Tuning a nanobody against RL22

The target is RL22, a ribosomal protein from the microsporidian family Enterocytozoonidae.

Target sequence: MTAEIRKFVVDFAEQKKDGIVASDDLISYLQAVMKVRNSKIFAAKELQFKDNTTSVEIECKENAVVKKNMKQYVRRFLRYKSLANYIKVMGDGSNKISLNYINPVEEDAEE

Starting nanobody: QVQLQESGGGLVQAGGSLKLSCTASGLISSIFYLGWFRQIARKKREFVASILVSDGSTNYLDSVKGRFIISRDDAKNTLYLQMNSLKPEDTAVYYCAALLRYSPSVNFGESGYWGQGTQVTVSS

Structure prediction before any mutation:
């Protein structure tokens, strides 16, 4: 059994600059949502958040949280803030997740 | 589709306070984001403060946190910026800005709805 440390980076520099997304809002939301669904992991402090102002780093042990799950949590955050029609969640490699503005003309290609 | 009108700017001594107002009209039910930006002479507009309509959450430029307070009065369709402990560095034209749910572009610095601006001058 591999007890590897996984690290995700959620990057929202453009949205922070525009005052649309803040790191503390994102962290508070993820903590609340992930505590409900993963109470044992959260209670064991196997889930750590680092606030880098324009990005948030999420570290966890084990494979309880994978990139697909993290992207889904971030998409739910955007729905909670009523931003899902304007901002999409993009992966660009192993564990980096970015927020990008949606251009309505370009969005048709991603369905 | 949305008109924004700022007021409340003026001249104030350092350490003083001003309260800016921005009244919105038109398709105001479509607004999801309201904010204040400022333009210091010969610089790009910079974000100052914002409020999301969905949950009322606020964000601030780091250099104004603790000094500026954004708020809104939904009944009056008015956005406010209370500016306290003003510094000469706060001298700028202040703009009210809005994003609508159906905006063709979301690059806010270039495509939001903007007022005409109100001058704030802080003397030393």
């Amino acid at each position: 059994m591999t007890a590897e440390i996984r690290k995700f980076v959620v990057d929202f520099a453009e949205q922070k600059k525009d005052g649309i997304v803040a790191s503390d809002d994102l962290i508070s939301y993820l903590q609340a949502v992930m505590k409900v669904r993963n109470s044992k992991i959260f209670a064991a402090k196997e889930l750590q958040f680092k606030d880098n102002t324009t990005s948030v780093e999420i570290e966890c042990k084990e494979n309880a949280v994978v990139k697909k799950n993290m992207k889904q949590y971030v998409r739910r955050f955007l729905r909670y803030k009523s931003l899902a029609n304007y901002i999409k969640v993009m992966g660009d490699g192993s564990n980096k997740i970015s927020l990008n503005y949606i251009n309505p003309v370009e969005e048709d290609a991603e369905e | 589709q949305v008109q924004l009108q700022e007021s409340g700017g003026g001249l104030v001594q350092a350490g003083g306070s001003l309260k800016l107002s921005c009244t919105a009209s038109g398709l105001i039910s479509s607004i999801f984001y309201l904010g204040w930006f400022r333009q210091i002479a010969r610089k790009k507009r910079e974000f100052v403060a914002s409020i999301l309509v969905s949950d009322g959450s606020t964000n601030y430029l780091d250099s104004v946190k603790g000094r500026f307070i954004i708020s809104r009065d939904d009944a009056k369709n008015t956005l406010y910026l209370q500016m306290n402990s003003l510094k000469p560095e706060d001298t700028a034209v202040y703009y009210c800005a809005a994003l609508l749910r159906y905006s063709p572009s979301v690059n806010f610095g270039e495509s939001g709805y903007w007022g005409q601006g109100t001058q704030v001058t802080v003397s030393s």

The target site includes a stretch from Lys16 to Asp25, where charged residues flank hydrophobic Ile20, another from Tyr80 to Ile87, and Tyr101 on a strand. Numbering runs sequentially along each chain, not by an antibody scheme.

All structures and binding outcomes here are computed, not measured in the lab. Each mutant is compared with its parent, the best design so far. The first parent, the starting nanobody, has no reliable placement on the target.

Problem: Is predicted binding stronger or weaker for S103R+V106Y?

Solution: Weaker. Both swaps enlarge side chains in the binder's CDR3 loop, but neither design docks convincingly, so contacts cannot explain the drop.

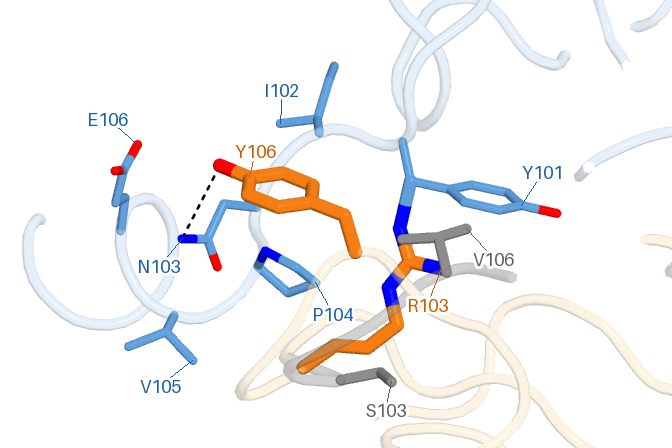
S103R+V106Y near target Tyr101 to Glu106, with the parent overlaid on the mutant's pose, old side chains gray, new ones orange and target residues blue. These views use one predicted model apiece and draw its polar contacts as dashes; only those that persist from model to model count as bonds in the text.

Problem: Would F32M+L52P hurt the binder's modelled grip?

Solution: Yes, it would weaken it. CDR1 loses an aromatic ring and CDR2 gains a rigid proline. With no trustworthy pose, the cause is unclear.

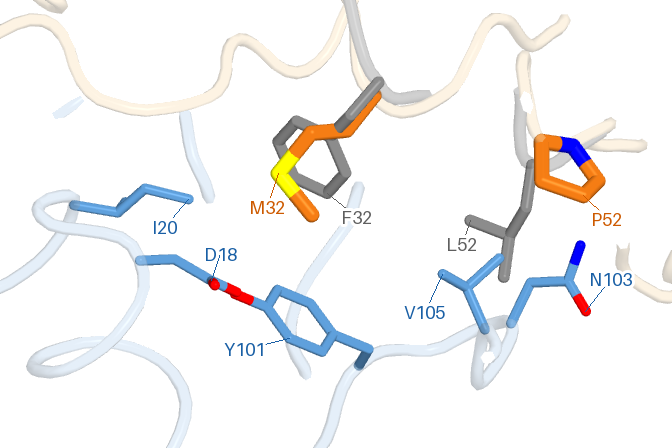
F32M+L52P near target Asp18, Ile20 and Tyr101, with the parent overlaid on the mutant's pose.

Problem: Should we expect tighter or looser binding after F32H+L52Y?

Solution: Far tighter, and this mutant becomes the parent. A definite pose emerges. In CDR1, His32 hydrogen-bonds to the target's Lys81 backbone and rests against Ser82. In CDR2, Tyr52 bonds to the target's Tyr80 backbone and lies against Lys81. Rings that can both pack and hydrogen-bond seem to suit this patch, though neither swap is tested alone.

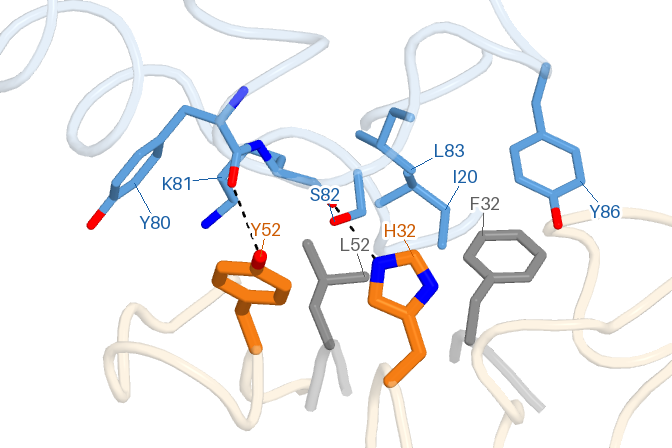
F32H+L52Y beside target Tyr80, Lys81 and Ser82.

Problem: Pick the word for the predicted binding of S50R+D55L: stronger or weaker?

Solution: Much weaker. In the parent's CDR2, Ser50 hydrogen-bonds to the target's Gly19 backbone, while Asp55 bonds to target Tyr80 and forms a salt bridge with Lys81. The mutant has no dependable pose, perhaps because arginine crowds the target loop and leucine cannot replace those polar links.

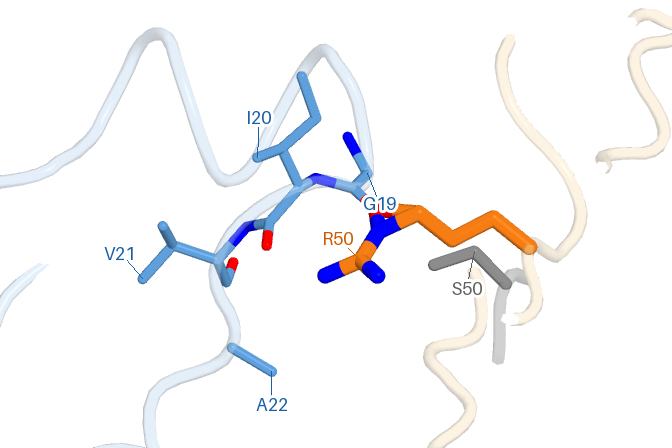
S50R beside target Gly19 to Ala22.

Problem: Would N59R+L99P harm the computed hold on the target?

Solution: Yes, severely. Asn59 in the parent's CDR2 hydrogen-bonds to target Lys16 and the Val21 backbone, nestling against Gly19 and Ala22. Leu99 in CDR3 only grazes target Ile20. The mutant cannot be placed reliably; arginine may repel Lys16, and proline may distort CDR3.

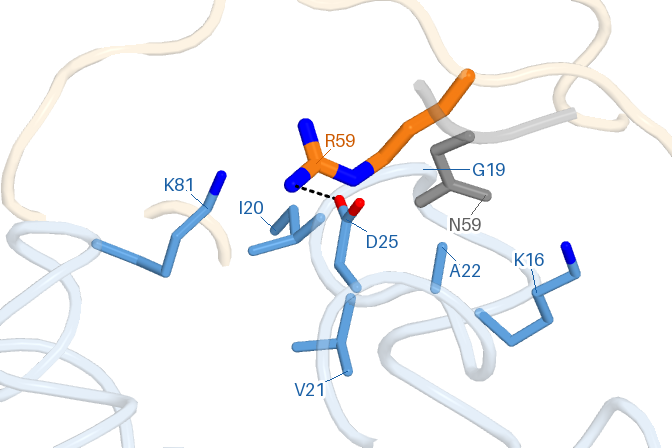
N59R near target Lys16, Gly19, Val21 and Ala22.

Problem: Tighter or looser predicted binding after Y33F+N107R?

Solution: Tighter, and both swaps carry forward. Without its hydroxyl, CDR1 residue 33 loses a bond to the target's Ile20 backbone but packs against Leu83 as well as Ile20. In CDR3, residue 107 trades a faint touch on target Asp18 for packing on Tyr101, and Val106 now reaches target Ile20. Better hydrophobic coverage may explain the gain.

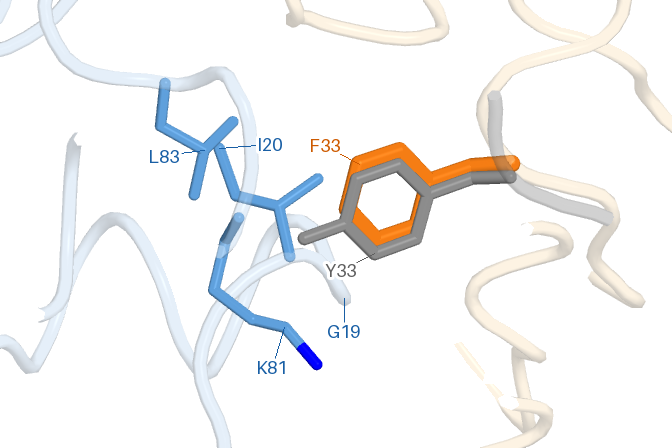
Y33F beside target Ile20 and Leu83.

Problem: Does S57K+R107W come out stronger or weaker in modelled binding?

Solution: Far weaker. Ser57 in CDR2 hydrogen-bonds to target Lys81, whereas lysine lies against Asp25. In CDR3, tryptophan meets target Asp18 instead of Tyr101. Binder Phe33 also leaves Leu83, and binder Tyr52 and Asp55 lose their bonds to Tyr80. A positive charge near target Lys81 may unsettle CDR2.

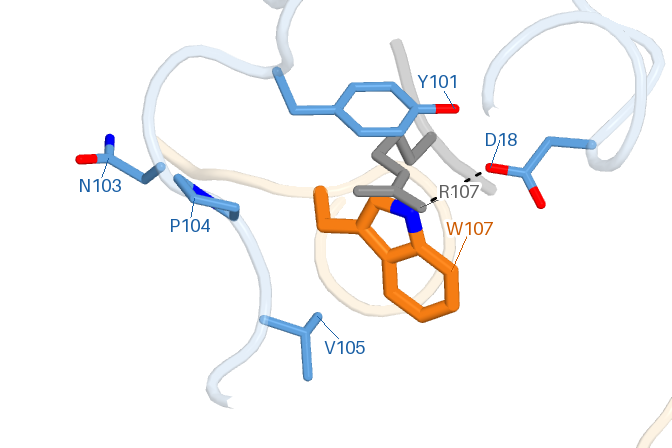
R107W near target Asp18 and Tyr101, with the parent overlaid on the mutant's pose.

Problem: Is S50A+D55S expected to hurt the grip?

Solution: Yes, greatly. In CDR2, Ala50 lacks the hydroxyl that bonds to target Gly19, although binder Asn59 picks up a bond to that backbone. Ser55 merely brushes target Tyr80, giving up both the hydrogen bond and the Lys81 salt bridge, plausibly a costly loss.

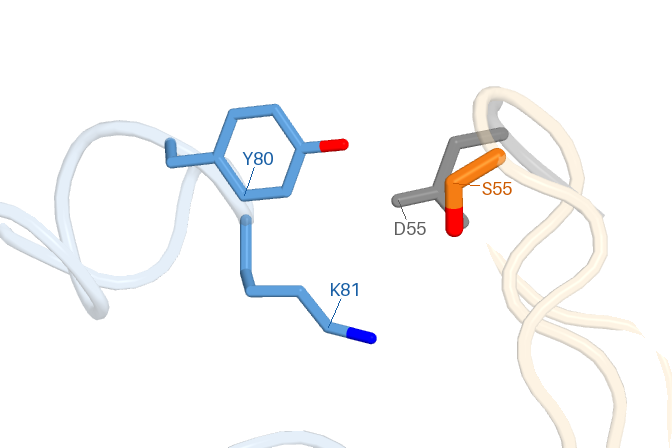
D55S beside target Tyr80 and Lys81.

Problem: Is computed binding tighter or looser after V106Y+R107Y?

Solution: Much looser. In the parent's CDR3, Val106 sits among target Ile20, Leu83, Tyr86 and Tyr101. Tyrosine, perhaps too large for that spot, lies on target Ile102 and Pro104 instead. Binder Tyr107 keeps arginine's contact with Tyr101 and adds Asp18. New links elsewhere, including one from the binder's Leu100 backbone to target Tyr86, do not compensate.

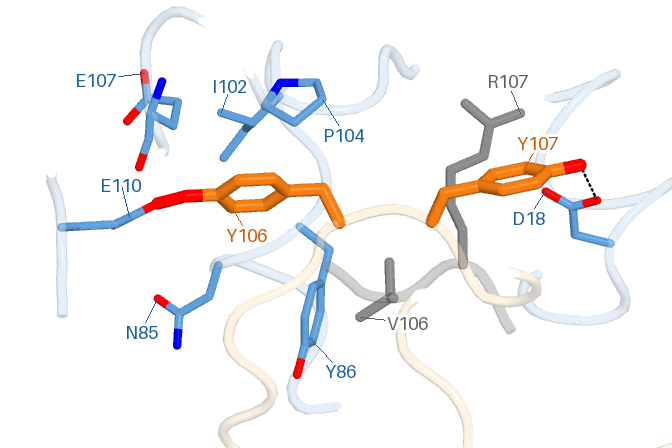
V106Y+R107Y near target Asp18, Tyr86, Ile102 and Pro104, with the parent overlaid on the mutant's pose.

Problem: Stronger or weaker: which fits the binding prediction for Y52W+N59E?

Solution: Weaker, by a wide margin. In CDR2, Trp52 leans on target Ile20, Val21 and Lys81 but lacks tyrosine's backbone bond. Glu59 and binder Asp62 gain salt bridges to target Lys16, yet residue 59 loses its bond to the Val21 backbone, and binder Asp55 its bond to Tyr80. Added charge pairs seem a poor substitute for well-placed hydrogen bonds.

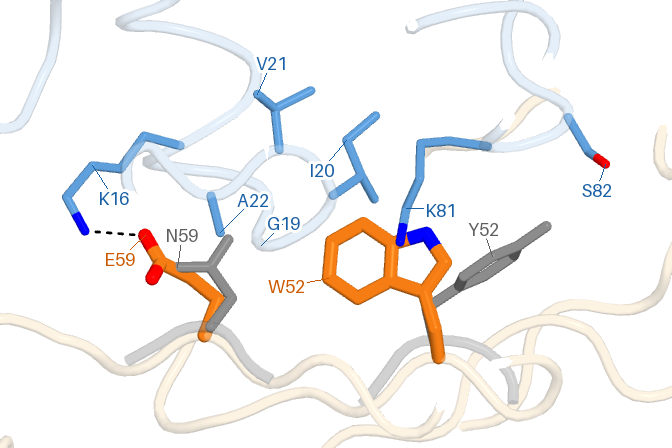
Y52W+N59E near target Lys16, Ile20, Val21 and Lys81.

Problem: Would Y102M+P104F cost the binder any predicted grip?

Solution: Yes, a great deal. Both original CDR3 residues only skim target Tyr86, so their contacts do not explain why the mutant lacks a settled pose. Pro104 might help hold the binder's loop in shape.

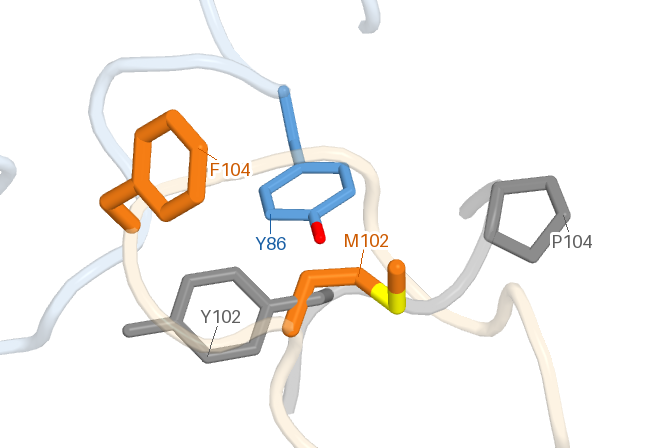
Y102M+P104F near target Tyr86, with the mutant overlaid on the parent's pose.

Problem: Tighter or looser modelled binding after H32E+L99R?

Solution: Far looser. CDR1 loses the histidine that engages target Lys81 and Ser82, and a charge replaces the CDR3 leucine at the edge of target Ile20. No reliable pose remains, and either swap could be responsible.

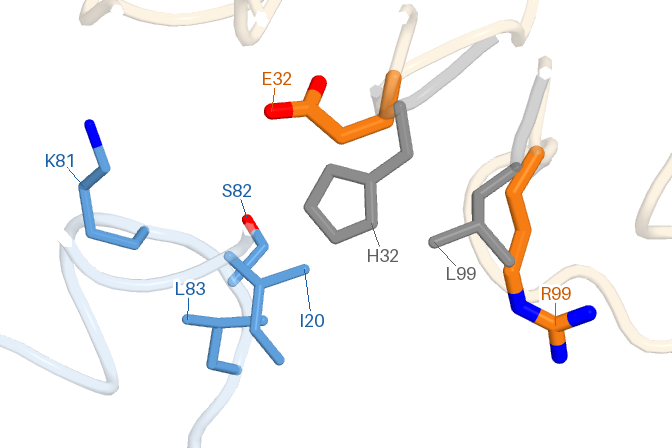
H32E+L99R near target Ile20, Lys81 and Ser82, with the mutant overlaid on the parent's pose.

Problem: Is L99F+V106M predicted to be a stronger or weaker binder?

Solution: Much weaker. In CDR3, Phe99 packs against target Leu83, where leucine only grazes Ile20, and Met106 leaves valine's hydrophobic cluster for target Tyr80. The whole binder shifts, with His32 and Tyr52 losing their bonds to the target backbone. The new side chains may not fit the parent's arrangement.

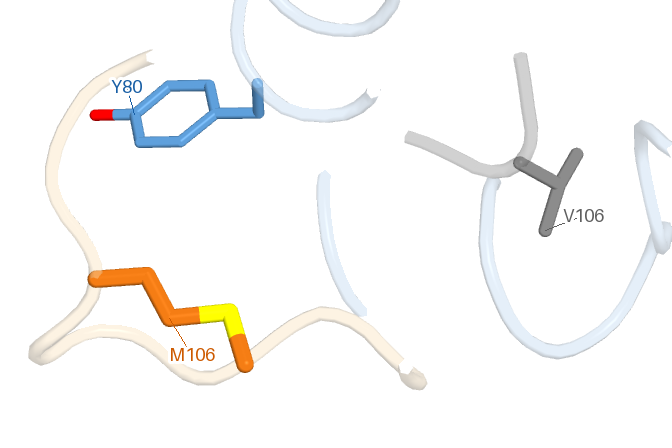
V106M near target Tyr80, with the parent overlaid on the mutant's pose.

Problem: Would F33I+V53P hurt the computed grip?

Solution: No, it would improve it, making this the new parent. Ile33 in CDR1 keeps target Ile20 but releases Leu83, and CDR2 residue 53 has no steady contact before or after. Binder Tyr52 switches its bond from the target's Tyr80 backbone to that of Ile20, and binder Phe108 also settles on Ile20. Binder Asp62 and Lys65 let go of target Thr53 and Asp24. The benefit may come indirectly, from closing around Ile20.

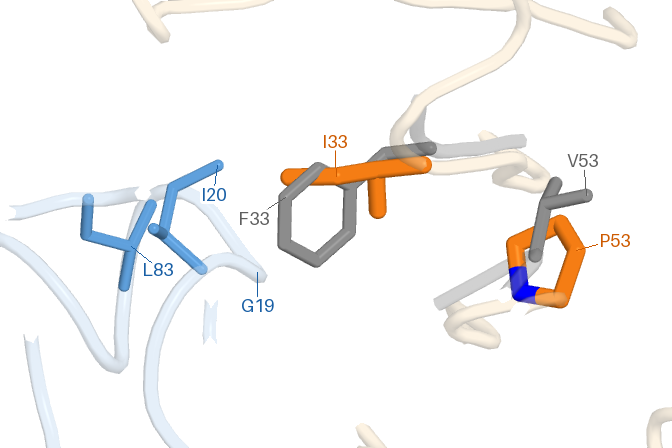
F33I+V53P with target Gly19, Ile20 and Leu83.

Problem: Is binding expected to be tighter or looser after S50G+V106I?

Solution: Neither, really, so the parent stays. Ile106 in CDR3 meets the same four target residues as valine, while Gly50 in CDR2 drops the bond to target Gly19. Binder Arg107 gains target Val105, and binder Ile33 loses Ile20. The swaps may each be harmless or may offset one another.

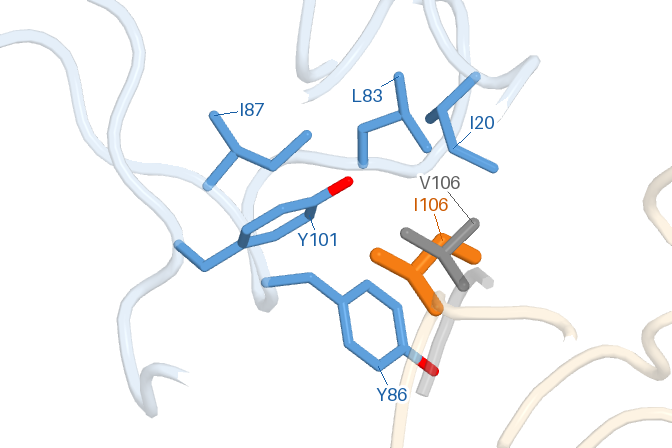
V106I among target Ile20, Leu83, Tyr86 and Tyr101.

Problem: Stronger or weaker predicted binding for I33L+D55N?

Solution: Weaker. Leu33 in CDR1 still contacts target Ile20, and Asn55 in CDR2 still bonds to target Tyr80. Removing the charge ends a close approach to like-charged target Asp25, but also the salt bridge to Lys81, which probably matters more.

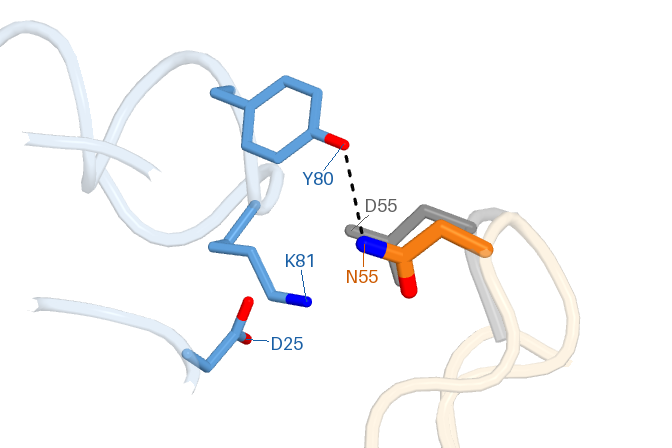
D55N near target Asp25, Tyr80 and Lys81.

The best design overall is F32H+Y33I+L52Y+V53P+N107R, with a confidently modelled interface and far better predicted binding than the start.

Final sequence: QVQLQESGGGLVQAGGSLKLSCTASGLISSIHILGWFRQIARKKREFVASIYPSDGSTNYLDSVKGRFIISRDDAKNTLYLQMNSLKPEDTAVYYCAALLRYSPSVRFGESGYWGQGTQVTVSS

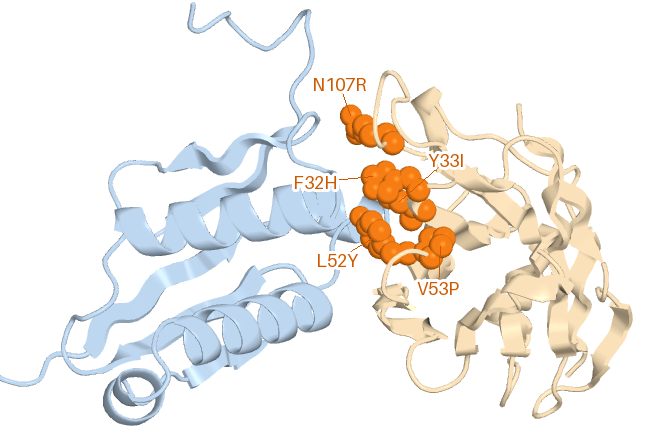
The final complex, with the target pale blue, the binder pale orange and side chains that differ from the start as orange spheres.

The predictions favor hydrophobic cover for target Ile20, supplied by binder Ile33, Val106 and Phe108, with a compact, branched valine or isoleucine at 106. Around that center, they favor polar rings at binder His32 and Tyr52 and an amide at Asn59, all bonding to target backbone. Binder Asp55 and Ser57 offer target Lys81 an acid and a small hydroxyl, while binder Arg107 pairs with target Asp18 and rests on Tyr101. Binder Pro53 accompanies a gain without any steady contact.

Since every mutant carries two swaps, these single-position lessons are inferences. Still, the predictions argue against removing the binder's charge at 55, putting charges at 32, 57 or 59, placing tyrosine or methionine at 106 or aromatics at 107, and assuming that lightly touching CDR3 residues are free to change.